Scientist: The target is a bacterial putative addiction module antidote protein: MAKTYRTHEEATVEMFRKDPQLAADYLNSVLEDGDETDLMLALRTLSKAFGGVQEVARQADVNAHTLYRTLSEKGNPELKTLSAILKAMGMRLAIQPLSPQGQHQAHT

The starting minibinder is: EIIYIEVKDEDDNDYFYIFIIRNKDGKREYIIVDKDDKMYFYRNGELIYDIPKNKKGKILYLLAKGKITSKEDVEKIIKEQ

Modelled complex:
Amino acid sequence: MAKTYRTHEEATVEMFRKDPQLAADYLNSVLEDGDETDLMLALRTLSKAFGGVQEVARQADVNAHTLYRTLSEKGNPELKTLSAILKAMGMRLAIQPLSPQGQHQAHT
Amino acid sequence: EIIYIEVKDEDDNDYFYIFIIRNKDGKREYIIVDKDDKMYFYRNGELIYDIPKNKKGKILYLLAKGKITSKEDVEKIIKEQ
Repeated sequence: MAKTYRTHEEATVEMFRKDPQLAADYLNSVLEDGDETDLMLALRTLSKAFGGVQEVARQADVNAHTLYRTLSEKGNPELKTLSAILKAMGMRLAIQPLSPQGQHQAHT
Repeated sequence: EIIYIEVKDEDDNDYFYIFIIRNKDGKREYIIVDKDDKMYFYRNGELIYDIPKNKKGKILYLLAKGKITSKEDVEKIIKEQ
């Protein structure tokens, strides 16, 4: 047996290539606990599983230089750009209501 | 945060990832992901949890953020709704 070293990101990218649902679950966890910076960086990581930023840019019909900047910690994409990036990775935005746990108990 | 890939044959057909959570004070805690993407939590050489498929993404995210530092952190994630 041989041992090699990989970063957490490299291992994660390999897992995402094999299991797109895992990638979606990862992103949803980012949305639950992270901020917009965490989301942009997570999307950059996922793009590596889908051919990299240049391939995602090509599929989303956006300029690759613009996509690199969008997927940085200071990126702030327009909604249409975010939707196009997600579609290029086989995903779409989904809306869920917030779950106010005490509302039912406070019913009068 | 060093991750090992242990290759079990020379053709890279059998491997697993090791994510080290804690290795101090007599506590060796780590997460293993095998080639079939099954995820396990080990402590001191013993399998403690089989990580549910729907929790793997959250485990990976929180590992990346350094927010899993003990068995209790893993246990809490497994028991979430």

Where do they meet?

Colleague: The binder's helix lays L60 and Y61 against a helical target surface that includes M15, L22, Y26 and V30. Its strands bring Y17, F19 and V33 onto target M15, while its first strand lies near the target's N-terminal loop. All structures and binding changes here are computed predictions, not measurements.

Scientist: What does Y4D/I5N/G57R do to the binder?

Colleague: Predicted affinity decreases sharply, and no reliable pose emerges. Binder Y4 and I5 originally graze the target's N-terminal loop, and G57 lies beside target L22 and Y26. Polar replacements may unsettle the strand, or arginine may crowd the helices.

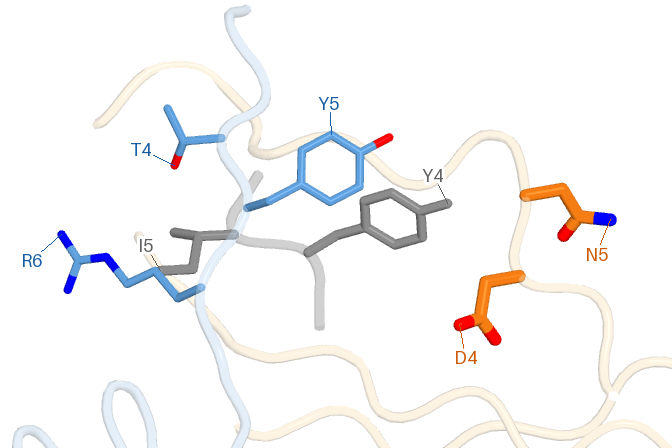
Y4D and I5N are overlaid on the earlier pose near target T4, Y5 and R6, with old side chains gray, new ones orange and target residues blue. These views use one predicted model apiece and draw its polar contacts as dashes; the description keeps to bonds found in a majority of the models.

Scientist: And K53I/K58R, in the helix?

Colleague: It comes out far behind the start in the prediction. Binder K53 skims target D19 and D25, and K58 rests on target S29. The mutant cannot be placed confidently; removing a positive charge near those acids might contribute.

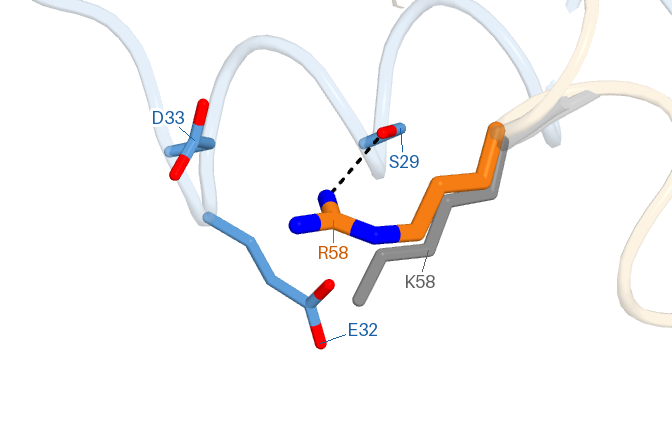
K58R is shown with target S29, E32 and D33.

Scientist: How about I5M/K58A?

Colleague: That is expected to reduce affinity. Methionine meets target K3 more closely than isoleucine does, and alanine trades lysine's packing on target S29 for a backbone hydrogen bond. These contacts don't explain the decline.

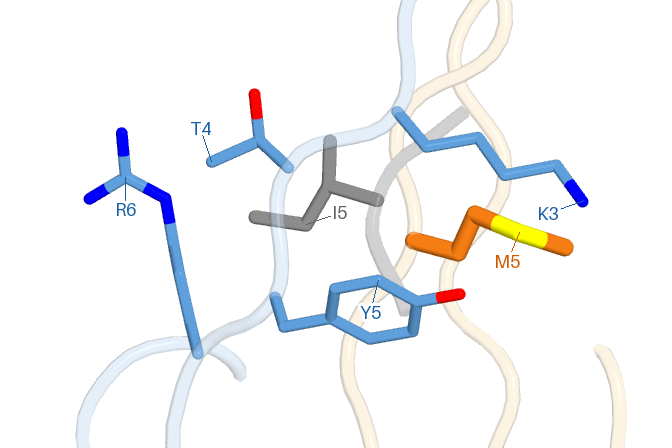
I5M appears beside target K3 through R6.

Scientist: What happens with I3S/G57Q?

Colleague: The calculation strongly disfavors it and finds no dependable pose. Both original residues touch the target only lightly. Both mutants that enlarge binder G57 fare badly, suggesting little room there, though neither isolates that swap.

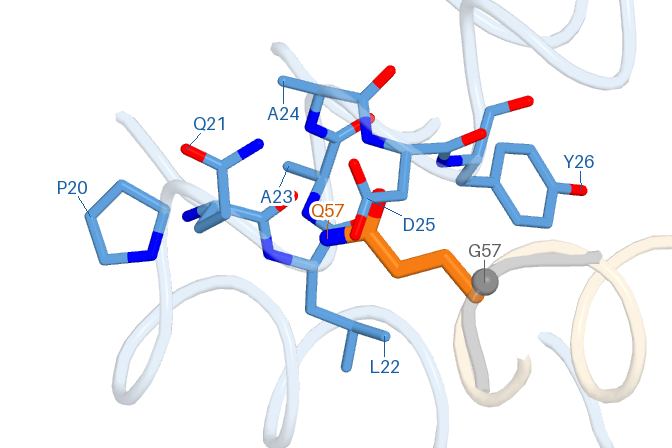
G57Q is overlaid on the earlier pose beside target P20 through Y26.

Scientist: And I5S/V33I?

Colleague: It is predicted to impair binding, so the start remains the running best. Binder position 5 still just brushes the target, and position 33 still contacts target M15. Binder L63 gains packing on target H8, but binder K35 loses its backbone hydrogen bond to target K18, perhaps reflecting a shifted fit.

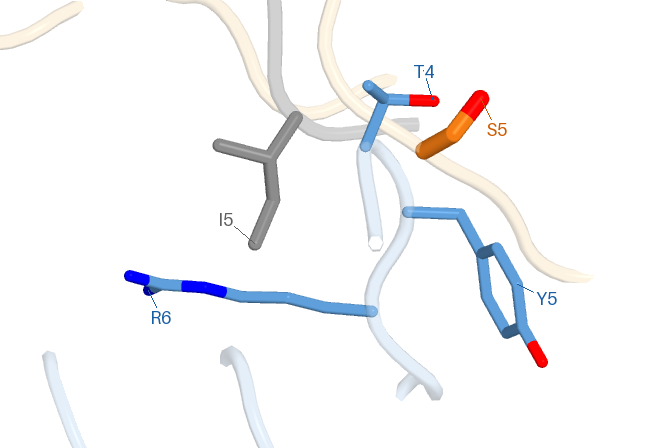
I5S is shown near target T4, Y5 and R6.

Scientist: What about K8A/A64K?

Colleague: Predicted affinity increases, making this the running best. The loop alanine gives up most contact with target M1, while K64 rests against target H8, which the short A64 hardly reaches. Binder L60 also picks up target T12. Fuller packing around the helix may account for the gain, but the swaps act together.

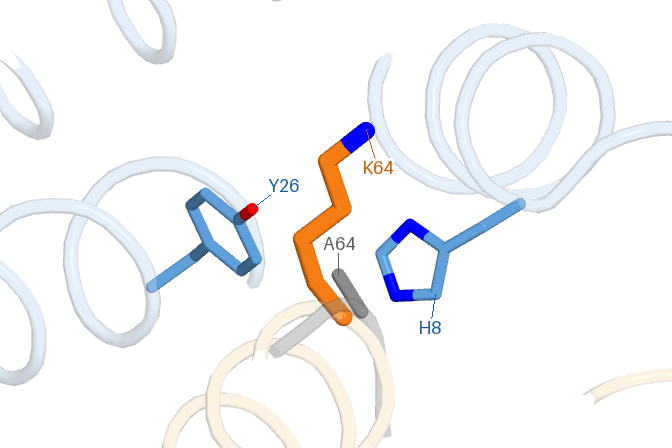
A64K appears with target H8 and Y26.

Scientist: On that background, what does Y17G/L60E do?

Colleague: It is expected to reduce affinity greatly, with no trustworthy pose. Binder Y17 covers target A11 and M15 and hydrogen-bonds to E14, while binder L60 nestles among target T12, M15, L22 and Y26. Glycine removes the ring, and glutamate would probably bury a charge in a largely nonpolar patch.

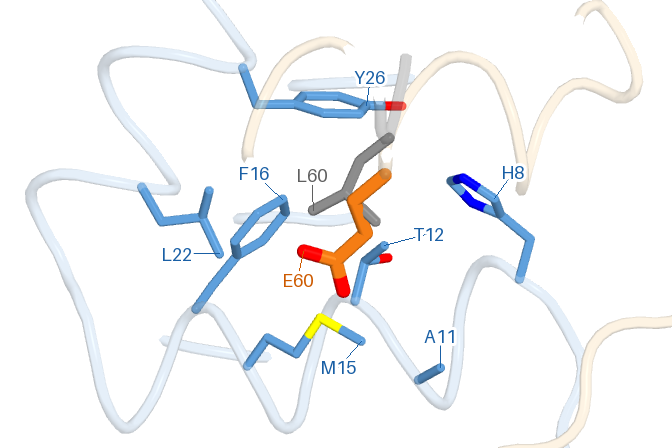
L60E is overlaid on the earlier pose among target T12, M15, L22 and Y26.

Scientist: And D37Q/Y61F?

Colleague: This mutant comes out ahead in the prediction and becomes the running best. Glutamine replaces a salt bridge to target K18 with packing on K18 and M15, plus a hydrogen bond to M15's backbone. Phenylalanine loses tyrosine's hydrogen bond to target D38 but keeps Y26, S29 and V30 and adds packing on D33, G34 and D38. Broader contact seems to outweigh the polar losses, which include hydrogen bonds from binder Y15 and K35 to target K18.

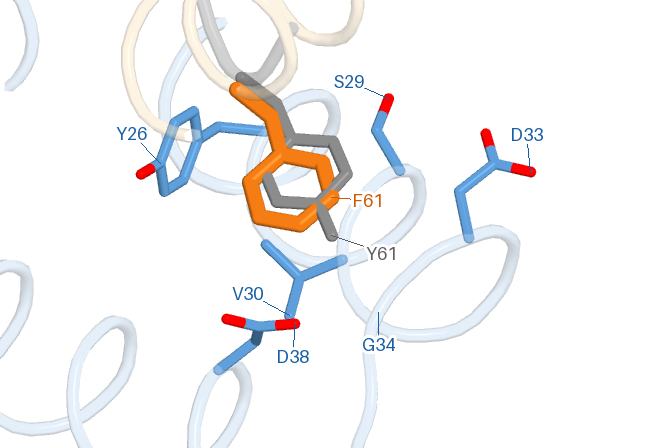
Y61F is shown with target Y26, S29, V30, D33, G34 and D38.

Scientist: How does I5V/A8P/Y17L fare?

Colleague: It is disfavored by the calculation. In the running best, binder I5 now pairs backbone to backbone with target R6; valine loses that pairing here, and proline makes no lasting contact. Leucine keeps target A11 but lacks tyrosine's contacts with E14 and M15. Binder F19 also leaves M15, so the sheet's grip appears looser.

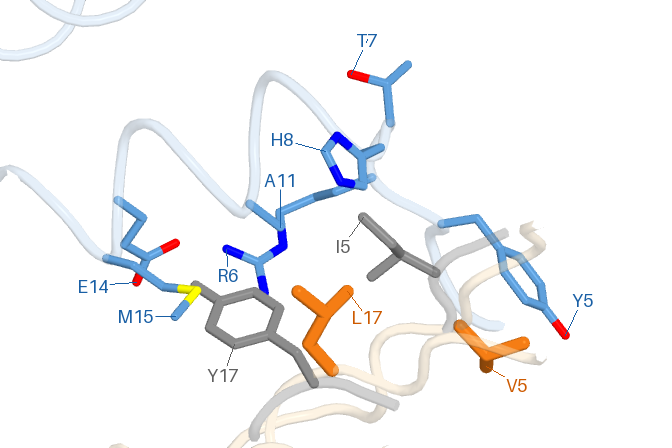
I5V and Y17L appear with target residues including R6, A11, E14 and M15.

Scientist: What about I5V/L62Y?

Colleague: Predicted affinity decreases steeply. Tyrosine packs and hydrogen-bonds with target D33, where leucine has no steady contact. However, valine again lacks the pairing with target R6, and binder L60 loses its backbone hydrogen bond to target H8. Those losses may outweigh the addition.

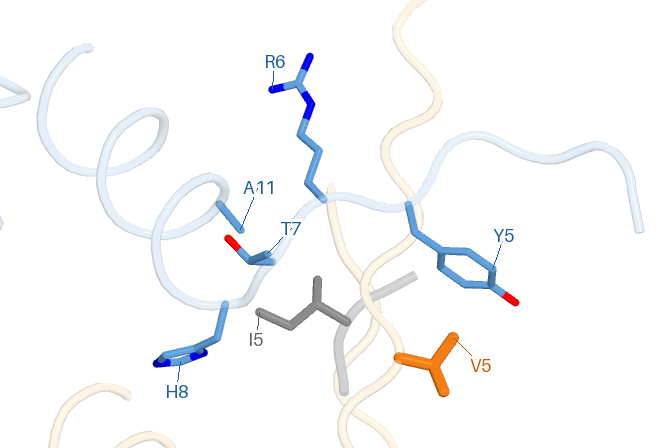
I5V is shown beside target Y5 through H8 and A11.

Scientist: And D9F/E10W/L60M?

Colleague: It comes out behind in the prediction. Of the two previously unengaged loop positions, only W10 finds the target, at R6. Methionine retains leucine's packing and adds target F16, but loses the backbone hydrogen bond to H8. Binder E6 and K58 also lose packing on target Y5 and S29, suggesting poorer seating.

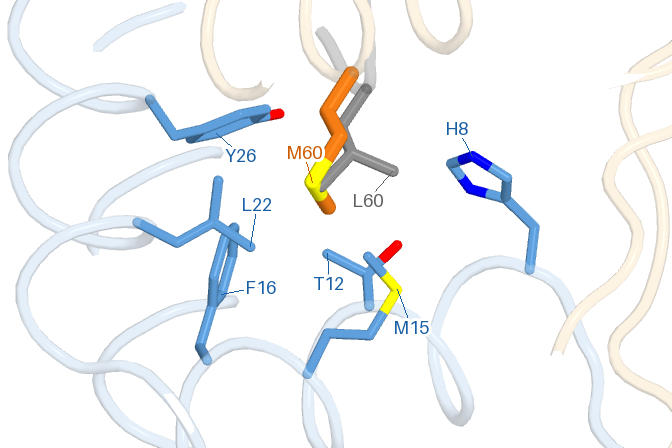
L60M appears among target H8, T12, M15, F16, L22 and Y26.

Scientist: What does I5W/K53R give?

Colleague: The pair is predicted to impair binding. Arginine turns a glancing contact into a salt bridge with target D19. Tryptophan, though, only brushes target T4 and Y5, losing isoleucine's pairing with R6 and packing on H8 and A11. The bulky ring may not fit there.

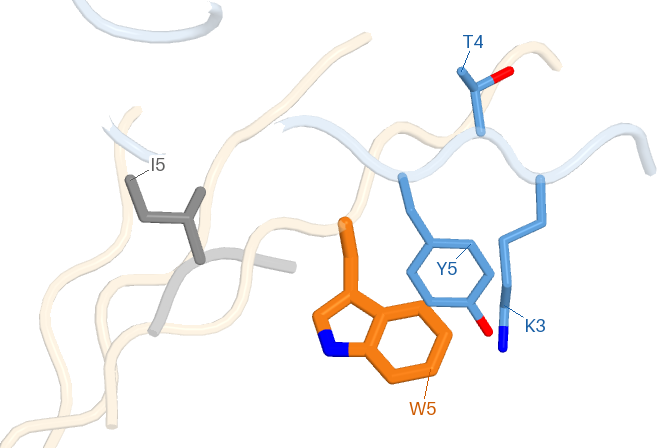
I5W is shown near target K3, T4 and Y5, with the old binder overlaid on the new pose.

Scientist: And A8I/L60K?

Colleague: It is heavily disfavored by the calculation, leaving no credible pose. Binder A8 scarcely touches the target, so suspicion falls on replacing the well-packed L60. Mutants with either charge there fare badly, as expected if that patch needs a nonpolar partner.

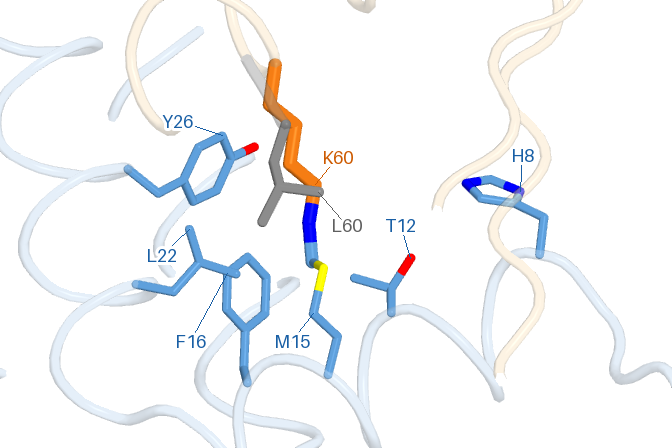
L60K is drawn with target H8, T12, M15, F16, L22 and Y26.

Scientist: How about I5V/K56Q/L62Y?

Colleague: This is expected to enhance affinity, and it becomes the running best. Valine keeps the backbone pairing with target R6, and tyrosine adds its contacts with target D33. Glutamine loses lysine's salt bridge to target D19 and most contact with L22, while binder K53 takes over the bridge. Only K56Q separates this mutant from I5V/L62Y, so it makes the difference in this setting, perhaps by letting helix and strand settle together.

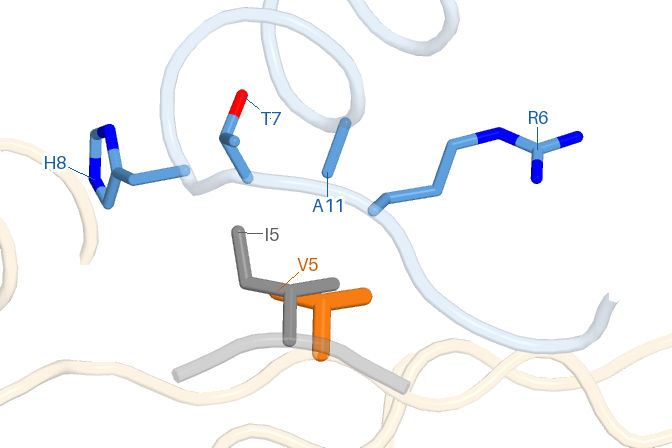
I5V appears beside target R6, T7, H8 and A11.

Scientist: What happens with L60I/F61R?

Colleague: Predicted affinity decreases. Isoleucine, branching nearer the backbone, loses leucine's contacts with target T12 and L22. Arginine gains hydrogen bonds to target S29 and a salt bridge to D33 but packs less widely than phenylalanine, and binder Q37 leaves target M15. The new polar links apparently don't compensate.

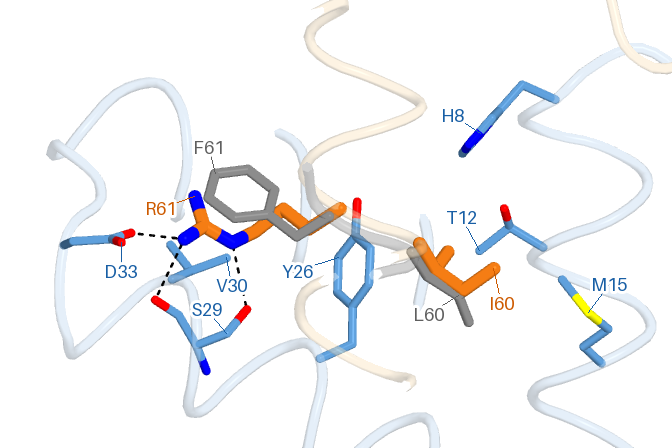
L60I and F61R are shown with target residues including M15, Y26, S29 and D33.

Scientist: And Y4F/V33D?

Colleague: It is predicted to impair binding severely. Phenylalanine loses tyrosine's packing on target Y5. Aspartate still touches target M15, as valine does, but binder Q37 loses its hold there. A charge against methionine is a plausible cause, though the swaps aren't separated.

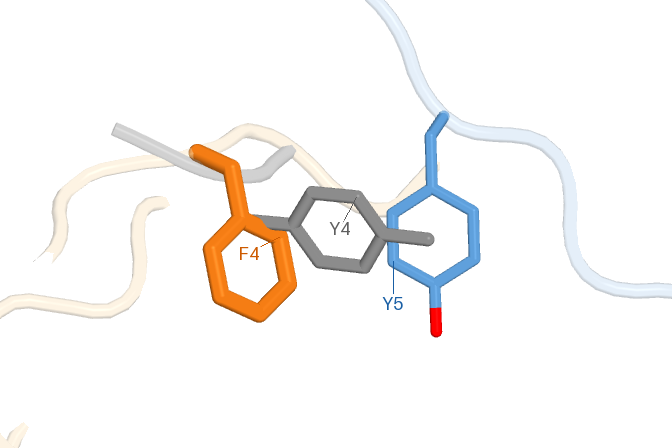
Y4F appears beside target Y5.

Scientist: Which design is best overall?

Colleague: The one carrying I5V/K8A/D37Q/K56Q/Y61F/L62Y/A64K, far ahead of the start in the prediction: EIIYVEVADEDDNDYFYIFIIRNKDGKREYIIVDKDQKMYFYRNGELIYDIPKNKQGKILFYLKKGKITSKEDVEKIIKEQ

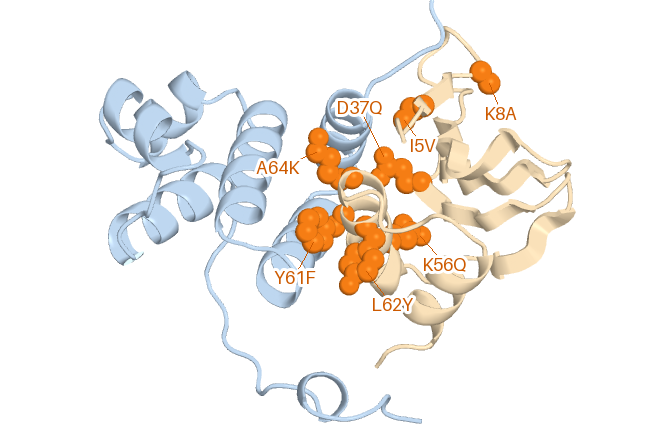
The final complex shows the target in pale blue and the binder in pale orange, with side chains that differ from the start as orange spheres.

Scientist: So what does this target want from a binder?

Colleague: The predictions favor nonpolar cover for the target's M15, L22, Y26 and V30 surface: leucine at binder position 60 and phenylalanine at 61, supported by Y17, F19 and V33. They also favor a first strand paired with the backbone of target T4 and R6, with isoleucine at binder position 5, or valine when accompanied by Q56 and Y62.

Around that core, the favored design sets binder Q37 against target M15 and K18, binder Y62 against target D33, and binder K64 against target H8. Binder K53, K58 and K65 meet the target's acidic D19, D33 and D38.

The predictions argue against charges at binder positions 33 and 60, enlarging G57, or shrinking Y17, although each lesson comes from combined swaps. An extra contact at the edge seldom pays when central packing or backbone hydrogen bonds are lost.